Side-chain replacements in a minibinder against a cyanobacterial response regulator

The target was a two-component system response regulator from Cyanobacteriota, or possibly one domain of it.

Target sequence: MTKRILIVDDEEDIRDVVRVSIEEFAGWLAMTAASGGEGLQIARTEALDVILMDISMPDMDGFQMCEALKADTQTQNIPVVVLTAKALQGDSDRFAKLDVAGVITKPFNPITVWRQVAEIMDWSV

Starting binder sequence: MSYIEFVKAQLKLFLLITNILMRRAREAGRVLPQDVEDLHERLKRVDADNDDDIYALLRFLEGNGDLFAQVYYMVRNP

Here is the predicted structure of the unmutated complex.
């Protein structure tokens, strides 16, 4: 079954690399958002299997987006995998409270990042 | 994924990455390493329907593993 992935990252180049990685290596459907607000809008209108979200976006939009997703009954059950530049010792408690499915640290391997997502989600690949 | 499909996916990915690196270098006023330009031009010439081209690409990739690590590193550290 083709997985439906939303990628939220403010860096266009990273969005493009992750999108190609997901589409070409995993054969999944990838949608992209440049901001948390755009991501929330897509999450409310599209059927999604997982959201890959950069938490390092300016003004902590990723944490705010996670909170907004959990607060909305239309989106609260969509799993979130965080894709972030930081080993987040100070932020790990915030992630635990937000019930994210997992964390992938940038930099990532674009050939295999889809496998990391599948492993976090316990998907057969 | 078949071996051929995997090679085609790698081709598409590395064309994307080399385009990103060339654009970033132009925007920053930096000279792009010639190895990255050479990789991009070689990847553009591959005919995915020609078995000899696929074999040549595979041999190039095997002989240039450090170049691919270098390209990946450049995307991480713009």
């Amino acid at each position: 079954m083709t997985k439906r992935i939303l990628i939220v990252d403010d860096e266009e180049d990273i969005r493009d690399v992750v999108r190609v990685s997901i589409e070409e290596f995993a054969g999944w459907l990838a949608m992209t958002a440049a901001s948390g607000g755009e991501g929330l809008q897509i999450a409310r209108t599209e059927a999604l299997d997982v959201i890959l979200m950069d938490i390092s976006m300016p003004d902590m939009d990723g944490f705010q987006m996670c909170e907004a997703l959990k607060a909305d009954t239309q989106t609260q059950n969509i799993p979130v995998v965080v894709l972030t530049a930081k080993a987040l010792q100070g932020d790990s408690d915030r992630f635990a409270k937000l019930d994210v499915a997992g964390v992938i640290t940038k930099p990532f391997n674009p050939i295999t990042v889809w496998r990391q997502v599948a492993e976090i989600m316990d998907w057969s690949v | 994924m078949s071996y051929i499909e995997f090679v085609k996916a790698q081709l598409k990915l590395f064309l994307l990455i080399t385009n990103i690196l060339m654009r970033r270098a132009r925007e920053a006023g930096r000279v792009l390493p010639q190895d990255v330009e050479d990789l991009h031009e070689r990847l553009k010439r591959v005919d995915a329907d020609n078995d000899d081209d696929i074999y040549a690409l595979l041999r190039f990739l095997e002989g240039n593993g450090d170049l691919f690590a270098q390209v990946y590193y450049m995307v991480r550290n713009p």

All structures and binding outcomes described here were predicted from models of the two proteins together, and none was measured.

The starting binder was the first incumbent, the design each variant had to beat. R24V replaced an arginine on its first helix that lay against target D13 and formed a salt bridge with it. Predicted affinity decreased. The short, neutral valine only grazed D13, so the missing charge pair was a likely cause. Binder Y72 also lost its hydrogen bond to the backbone of target F108.

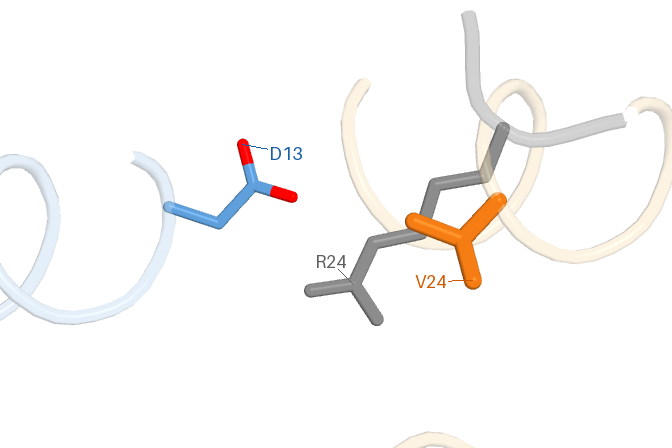
R24V beside target D13, with the old side chain in gray, the new one in orange and the target in blue. Here and below, any dashes link polar atoms that lie close in one sampled model; the discussion ignores those that don't recur across predictions.

A9I enlarged a first-helix alanine that touched target E24 and F25. This replacement was expected to hurt. Isoleucine kept both neighbors, while binder Y72 lost its bond to the target F108 backbone. The branched side chain may have nudged the helix, although the local contacts showed no clear fault.

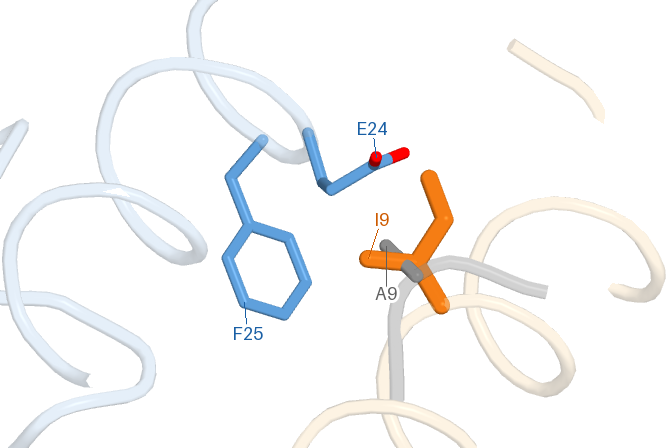
A9I with target E24 and F25.

R24W/Y72F changed both the arginine paired with target D13 and a fourth-helix tyrosine that rested on target F108, N109 and P110, hydrogen bonding to the backbone of the first two. The pair was predicted to be damaging. Phenylalanine, lacking a hydroxyl, made neither bond, and tryptophan reached target I14, P107 and F108. The binder shifted, giving up contacts from its M1 and F6, so the new hydrophobic contacts apparently did not repay the losses.

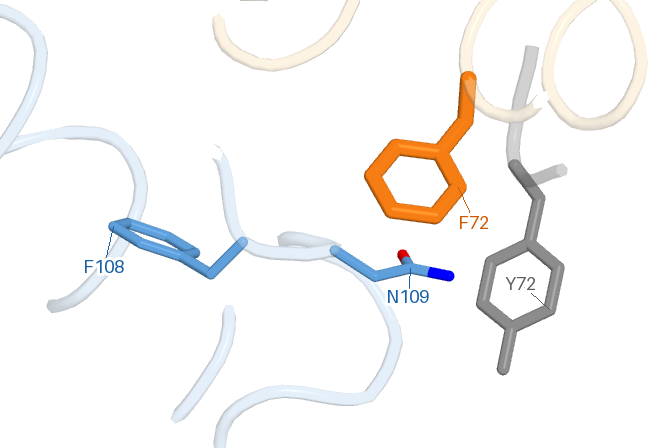
Y72F near target F108 and N109, with the old binder laid onto the new pose.

D51E lengthened an acidic residue on the binder's third helix that had no stable contact with the target. It was predicted to be harmless but brought no gain, and the incumbent stayed. Glutamate kept the charge and likewise stayed off the interface, which probably explained the indifference.

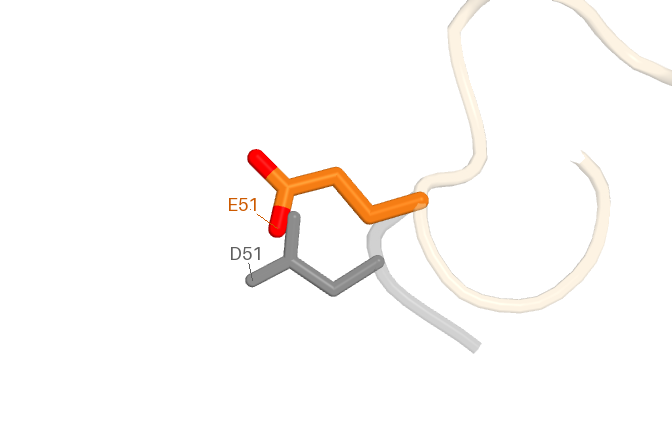
D51E, with no target residue close enough to draw.

In A9M/K12R, two first-helix residues changed: the alanine beside target E24 and F25, and a lysine salt-bridged to E24. Predicted affinity decreased sharply. The binder could not be placed reliably, leaving no contacts to interpret. Keeping a positive charge at position 12 was evidently not enough in this combination.

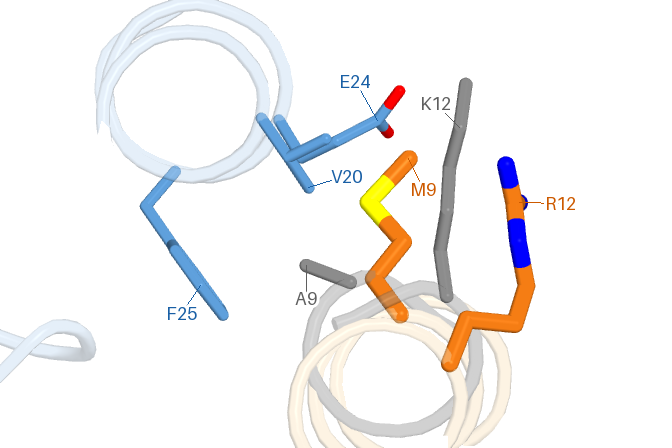
A9M/K12R with target V20, E24 and F25.

L16F/R23Y put aromatic rings in place of a first-helix leucine lying across target D16, V17 and V20 and an arginine paired with target D13. The variant was predicted to be very harmful. No dependable binding arrangement emerged. Crowding at position 16 and a lost salt bridge were both plausible, but could not be separated.

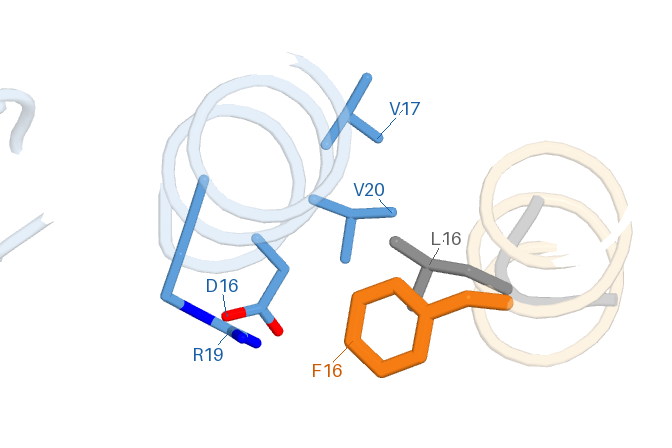
L16F near target D16, V17, R19 and V20, with the variant laid onto the earlier design's pose.

A9I/Y72H revisited the alanine next to target E24 and F25, along with the tyrosine on the target's F108 to P110 loop. Together they were expected to hurt. Histidine still touched the loop and bonded to the F108 backbone, but not to that of N109. Since A9I had been unfavorable alone, the histidine's share was uncertain.

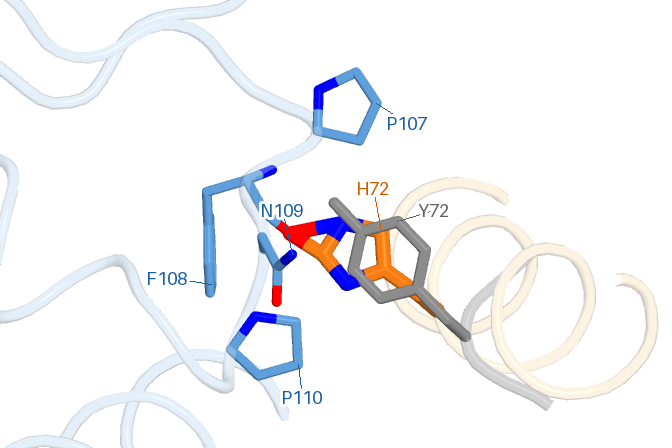
Y72H with target P107, F108, N109 and P110.

R24W/L39F replaced an arginine partner of target D13 and a second-helix leucine with no lasting target contact. This combination was predicted to be harmful. Tryptophan again settled against target I14, P107 and F108, and binder F39 stayed out of the interface. Both tryptophan variants shifted and lost contacts at binder M1 and F6, suggesting that the large ring drew the binder out of position.

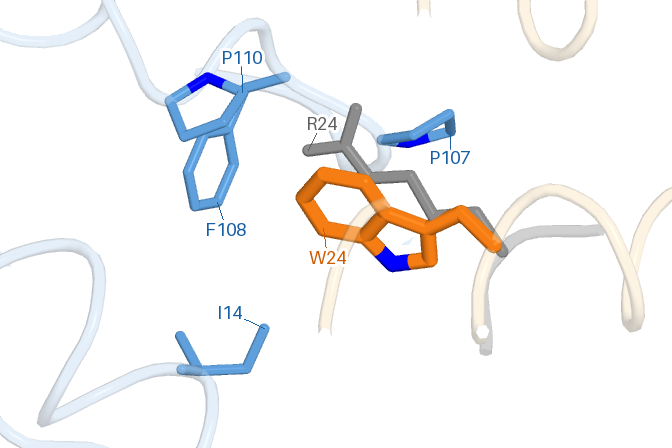
R24W near target I14, P107, F108 and P110, with the old binder laid onto the new pose.

A9T/K12N introduced neutral polar side chains where alanine had touched target E24 and F25 and lysine had paired with E24. The predicted damage was severe, and the model gave no trustworthy placement. Asparagine cannot form a salt bridge, and threonine branches close to the backbone as isoleucine does, so either could have contributed.

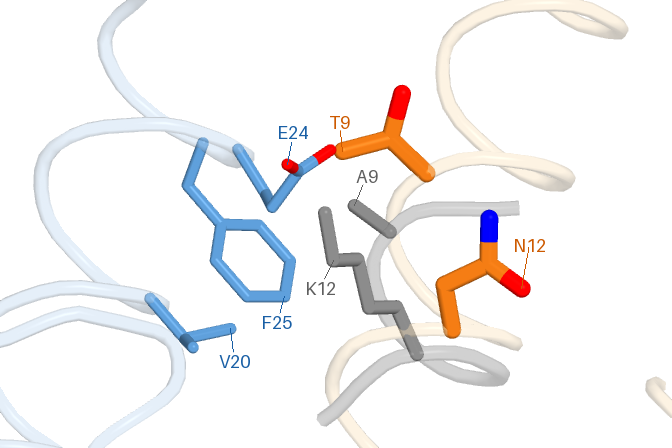
A9T/K12N near target V20, E24 and F25, with the variant laid onto the earlier design's pose.

R24E reversed the charge of a binder residue salt-bridged to target D13. Predicted affinity fell. Glutamate sat close to the aspartate, presumably turning attraction into repulsion, and binder Y72 lost its hold on target F108. Every variant lacking R24 had fared worse, consistent with a preference for positive charge there.

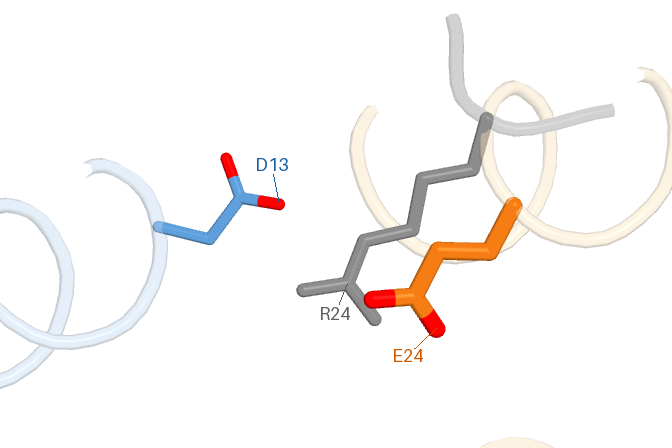
R24E beside target D13.

I20L/R76V altered a first-helix isoleucine touching target D13 and a fourth-helix arginine resting on target P107. It was expected to hurt badly. With no reliable model of the bound state, contacts could not explain the result or show which replacement mattered more.

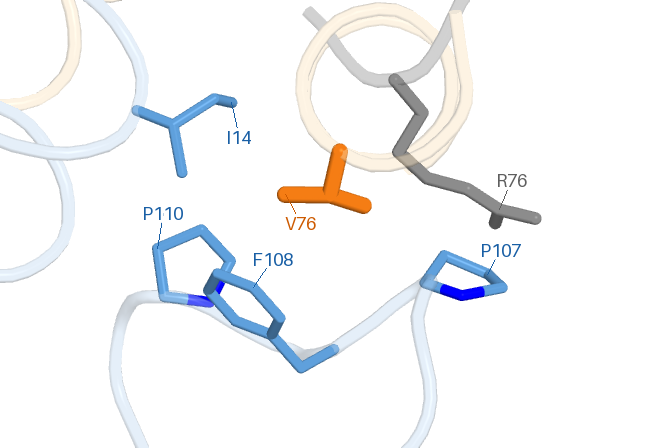
R76V with target I14, P107, F108 and P110.

L58G removed the side chain of a third-helix leucine that made no consistent contact with the target. It was predicted to be highly advantageous, and this variant became the incumbent. Glycine made no such contact either, so the interface did not explain the gain. An adjustment among the binder's own helices was conceivable, but glycine usually destabilizes a helix, making this a poor basis for a general rule.

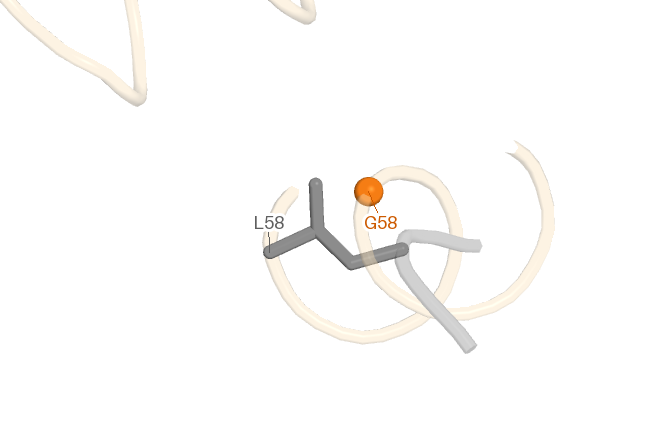
L58G, with no target residue near enough to show.

On the L58G background, R23E reversed the charge of the other binder arginine paired with target D13. The change was predicted to be damaging. Glutamate found no steady partner on the target. As at position 24, the acidic surface seemed to favor a positive side chain.

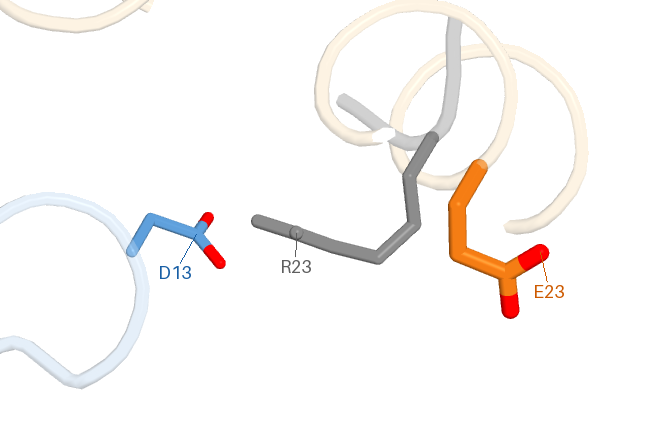
R23E beside target D13.

M1Y/L16F replaced the binder's first residue, which touched target F25, and the leucine over target D16, V17 and V20. A large decrease in predicted affinity followed. Tyrosine hydrogen bonded to the target E24 backbone, phenylalanine kept the leucine's neighbors, and binder R76 left target P107. Both variants containing L16F had done very poorly, hinting that the ring was too bulky, though it was never tried alone.

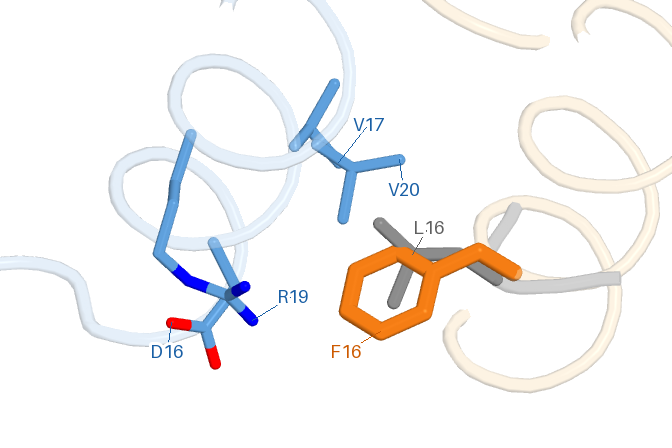
L16F with target D16, V17, R19 and V20.

F6A removed a first-helix ring that lay against target F25 and I111. The replacement was predicted to be tolerated, with too little difference to displace the incumbent. Alanine scarcely reached F25, while binder Y72 picked up target V17. Either the ring contributed little or the new contact made up for it.

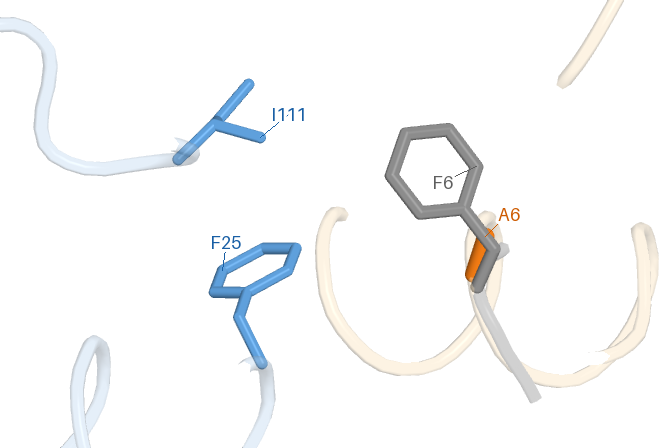
F6A with target F25 and I111.

F6Y/R76Q added a hydroxyl to that same ring beside target F25 and I111, and replaced the arginine on target P107. Predicted affinity increased greatly, and both replacements joined L58G in a new incumbent. Tyrosine kept the ring's contacts, while glutamine met target I14, P107 and F108 and hydrogen bonded to the F108 backbone. Binder Y72 also gained a bond to target N109. A closer fit along this loop was a reasonable explanation, but neither replacement was tested alone.

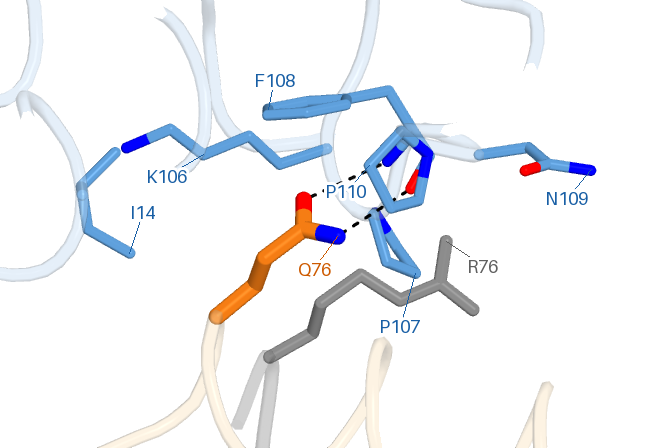
R76Q among target I14, K106, P107, F108, N109 and P110.

A9K/I20K placed lysines where this incumbent's alanine touched target E24 and F25 and its isoleucine touched target D13. Predicted affinity was essentially unchanged, and neither was kept. Binder K9 formed a salt bridge and a backbone hydrogen bond with target E24, and binder K20 paired with target D13 and D16, while the bond from binder Y72 to target N109 disappeared. Exposed salt bridges often barely repay the cost of shedding water, which may have applied here.

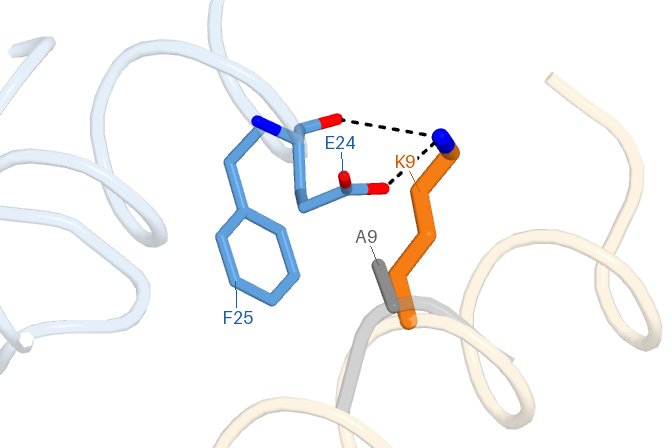
A9K with target E24 and F25.

L13V shortened a first-helix leucine nestled among target V20, F25 and P110. It was predicted to be harmless, and the incumbent remained. Valine reached the same residues, and binder I17 took over from binder V75 in touching target V17. A somewhat smaller hydrophobic group therefore seemed sufficient.

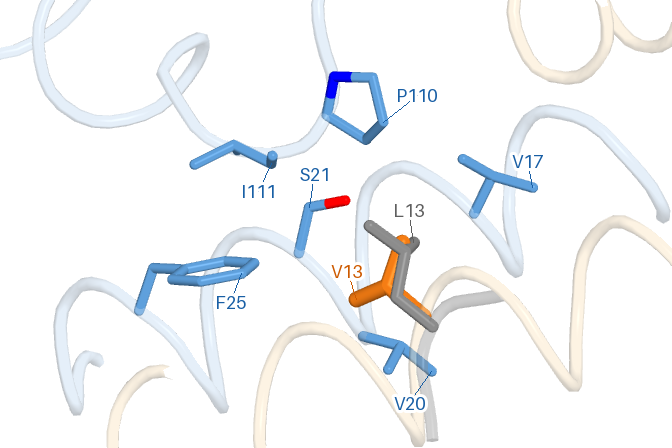
L13V among target V17, V20, S21, F25, P110 and I111.

V71L/Q76L changed a fourth-helix valine outside the interface and the glutamine that touched target I14, P107 and F108 and bonded to the F108 backbone. The pair was predicted to be tolerated, without a gain, and was not carried forward. Binder L71 stayed clear of the target, while L76 lay against target I14, V17, F108 and P110. Hydrophobic contact may have compensated for the lost hydrogen bond.

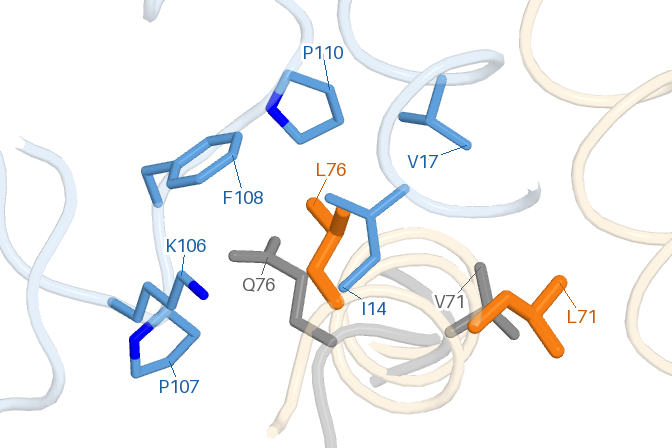
V71L/Q76L with target I14, V17, K106, P107, F108 and P110.

The best design overall carried F6Y/L58G/R76Q. Its predicted affinity was far higher than that of the starting binder, and its interface was modeled with confidence.

Final binder sequence: MSYIEYVKAQLKLFLLITNILMRRAREAGRVLPQDVEDLHERLKRVDADNDDDIYALGRFLEGNGDLFAQVYYMVQNP

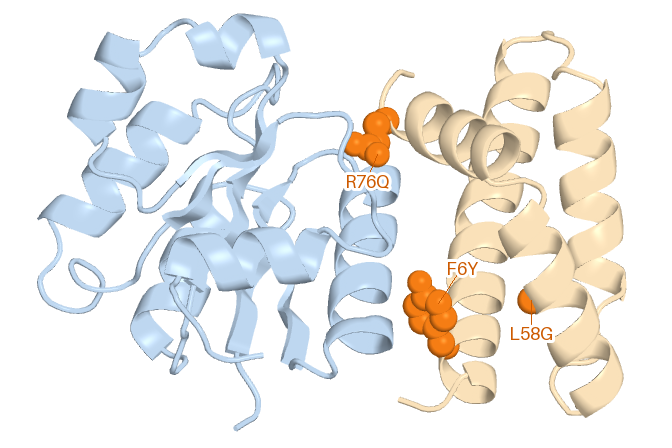
The whole final complex, with the target in pale blue, the binder in pale orange and side chains that differ from the start as orange spheres.

The predictions favored a binder whose first helix offered hydrophobic side chains flanked by positive charges. Binder L13 and L16 covered the patch formed by target V17, V20, F25 and P110, with valine also acceptable at 13. On one side, binder K12 paired with target E24. On the other, binder R23 and R24 paired with target D13, and R24 also reached target E11. Position 6 held tyrosine in the best design but had tolerated alanine. Position 9 did well with alanine, accepted lysine alongside I20K, and did worse with isoleucine.

On the fourth helix, the predictions favored tyrosine at 72, able to lie on and hydrogen bond to the target loop around N109. At 76 they favored a side chain reaching target I14 and F108, either glutamine or, alongside V71L, leucine. Away from the interface, glycine was preferred to leucine at binder position 58 for reasons the contacts did not reveal.

The clearest thing to avoid was removing or reversing the positive charges facing target D13. On the weaker evidence of paired replacements, the predictions also disfavored tryptophan at binder position 24, phenylalanine at 16, the I20L/R76V combination, and changing binder A9 and K12 together.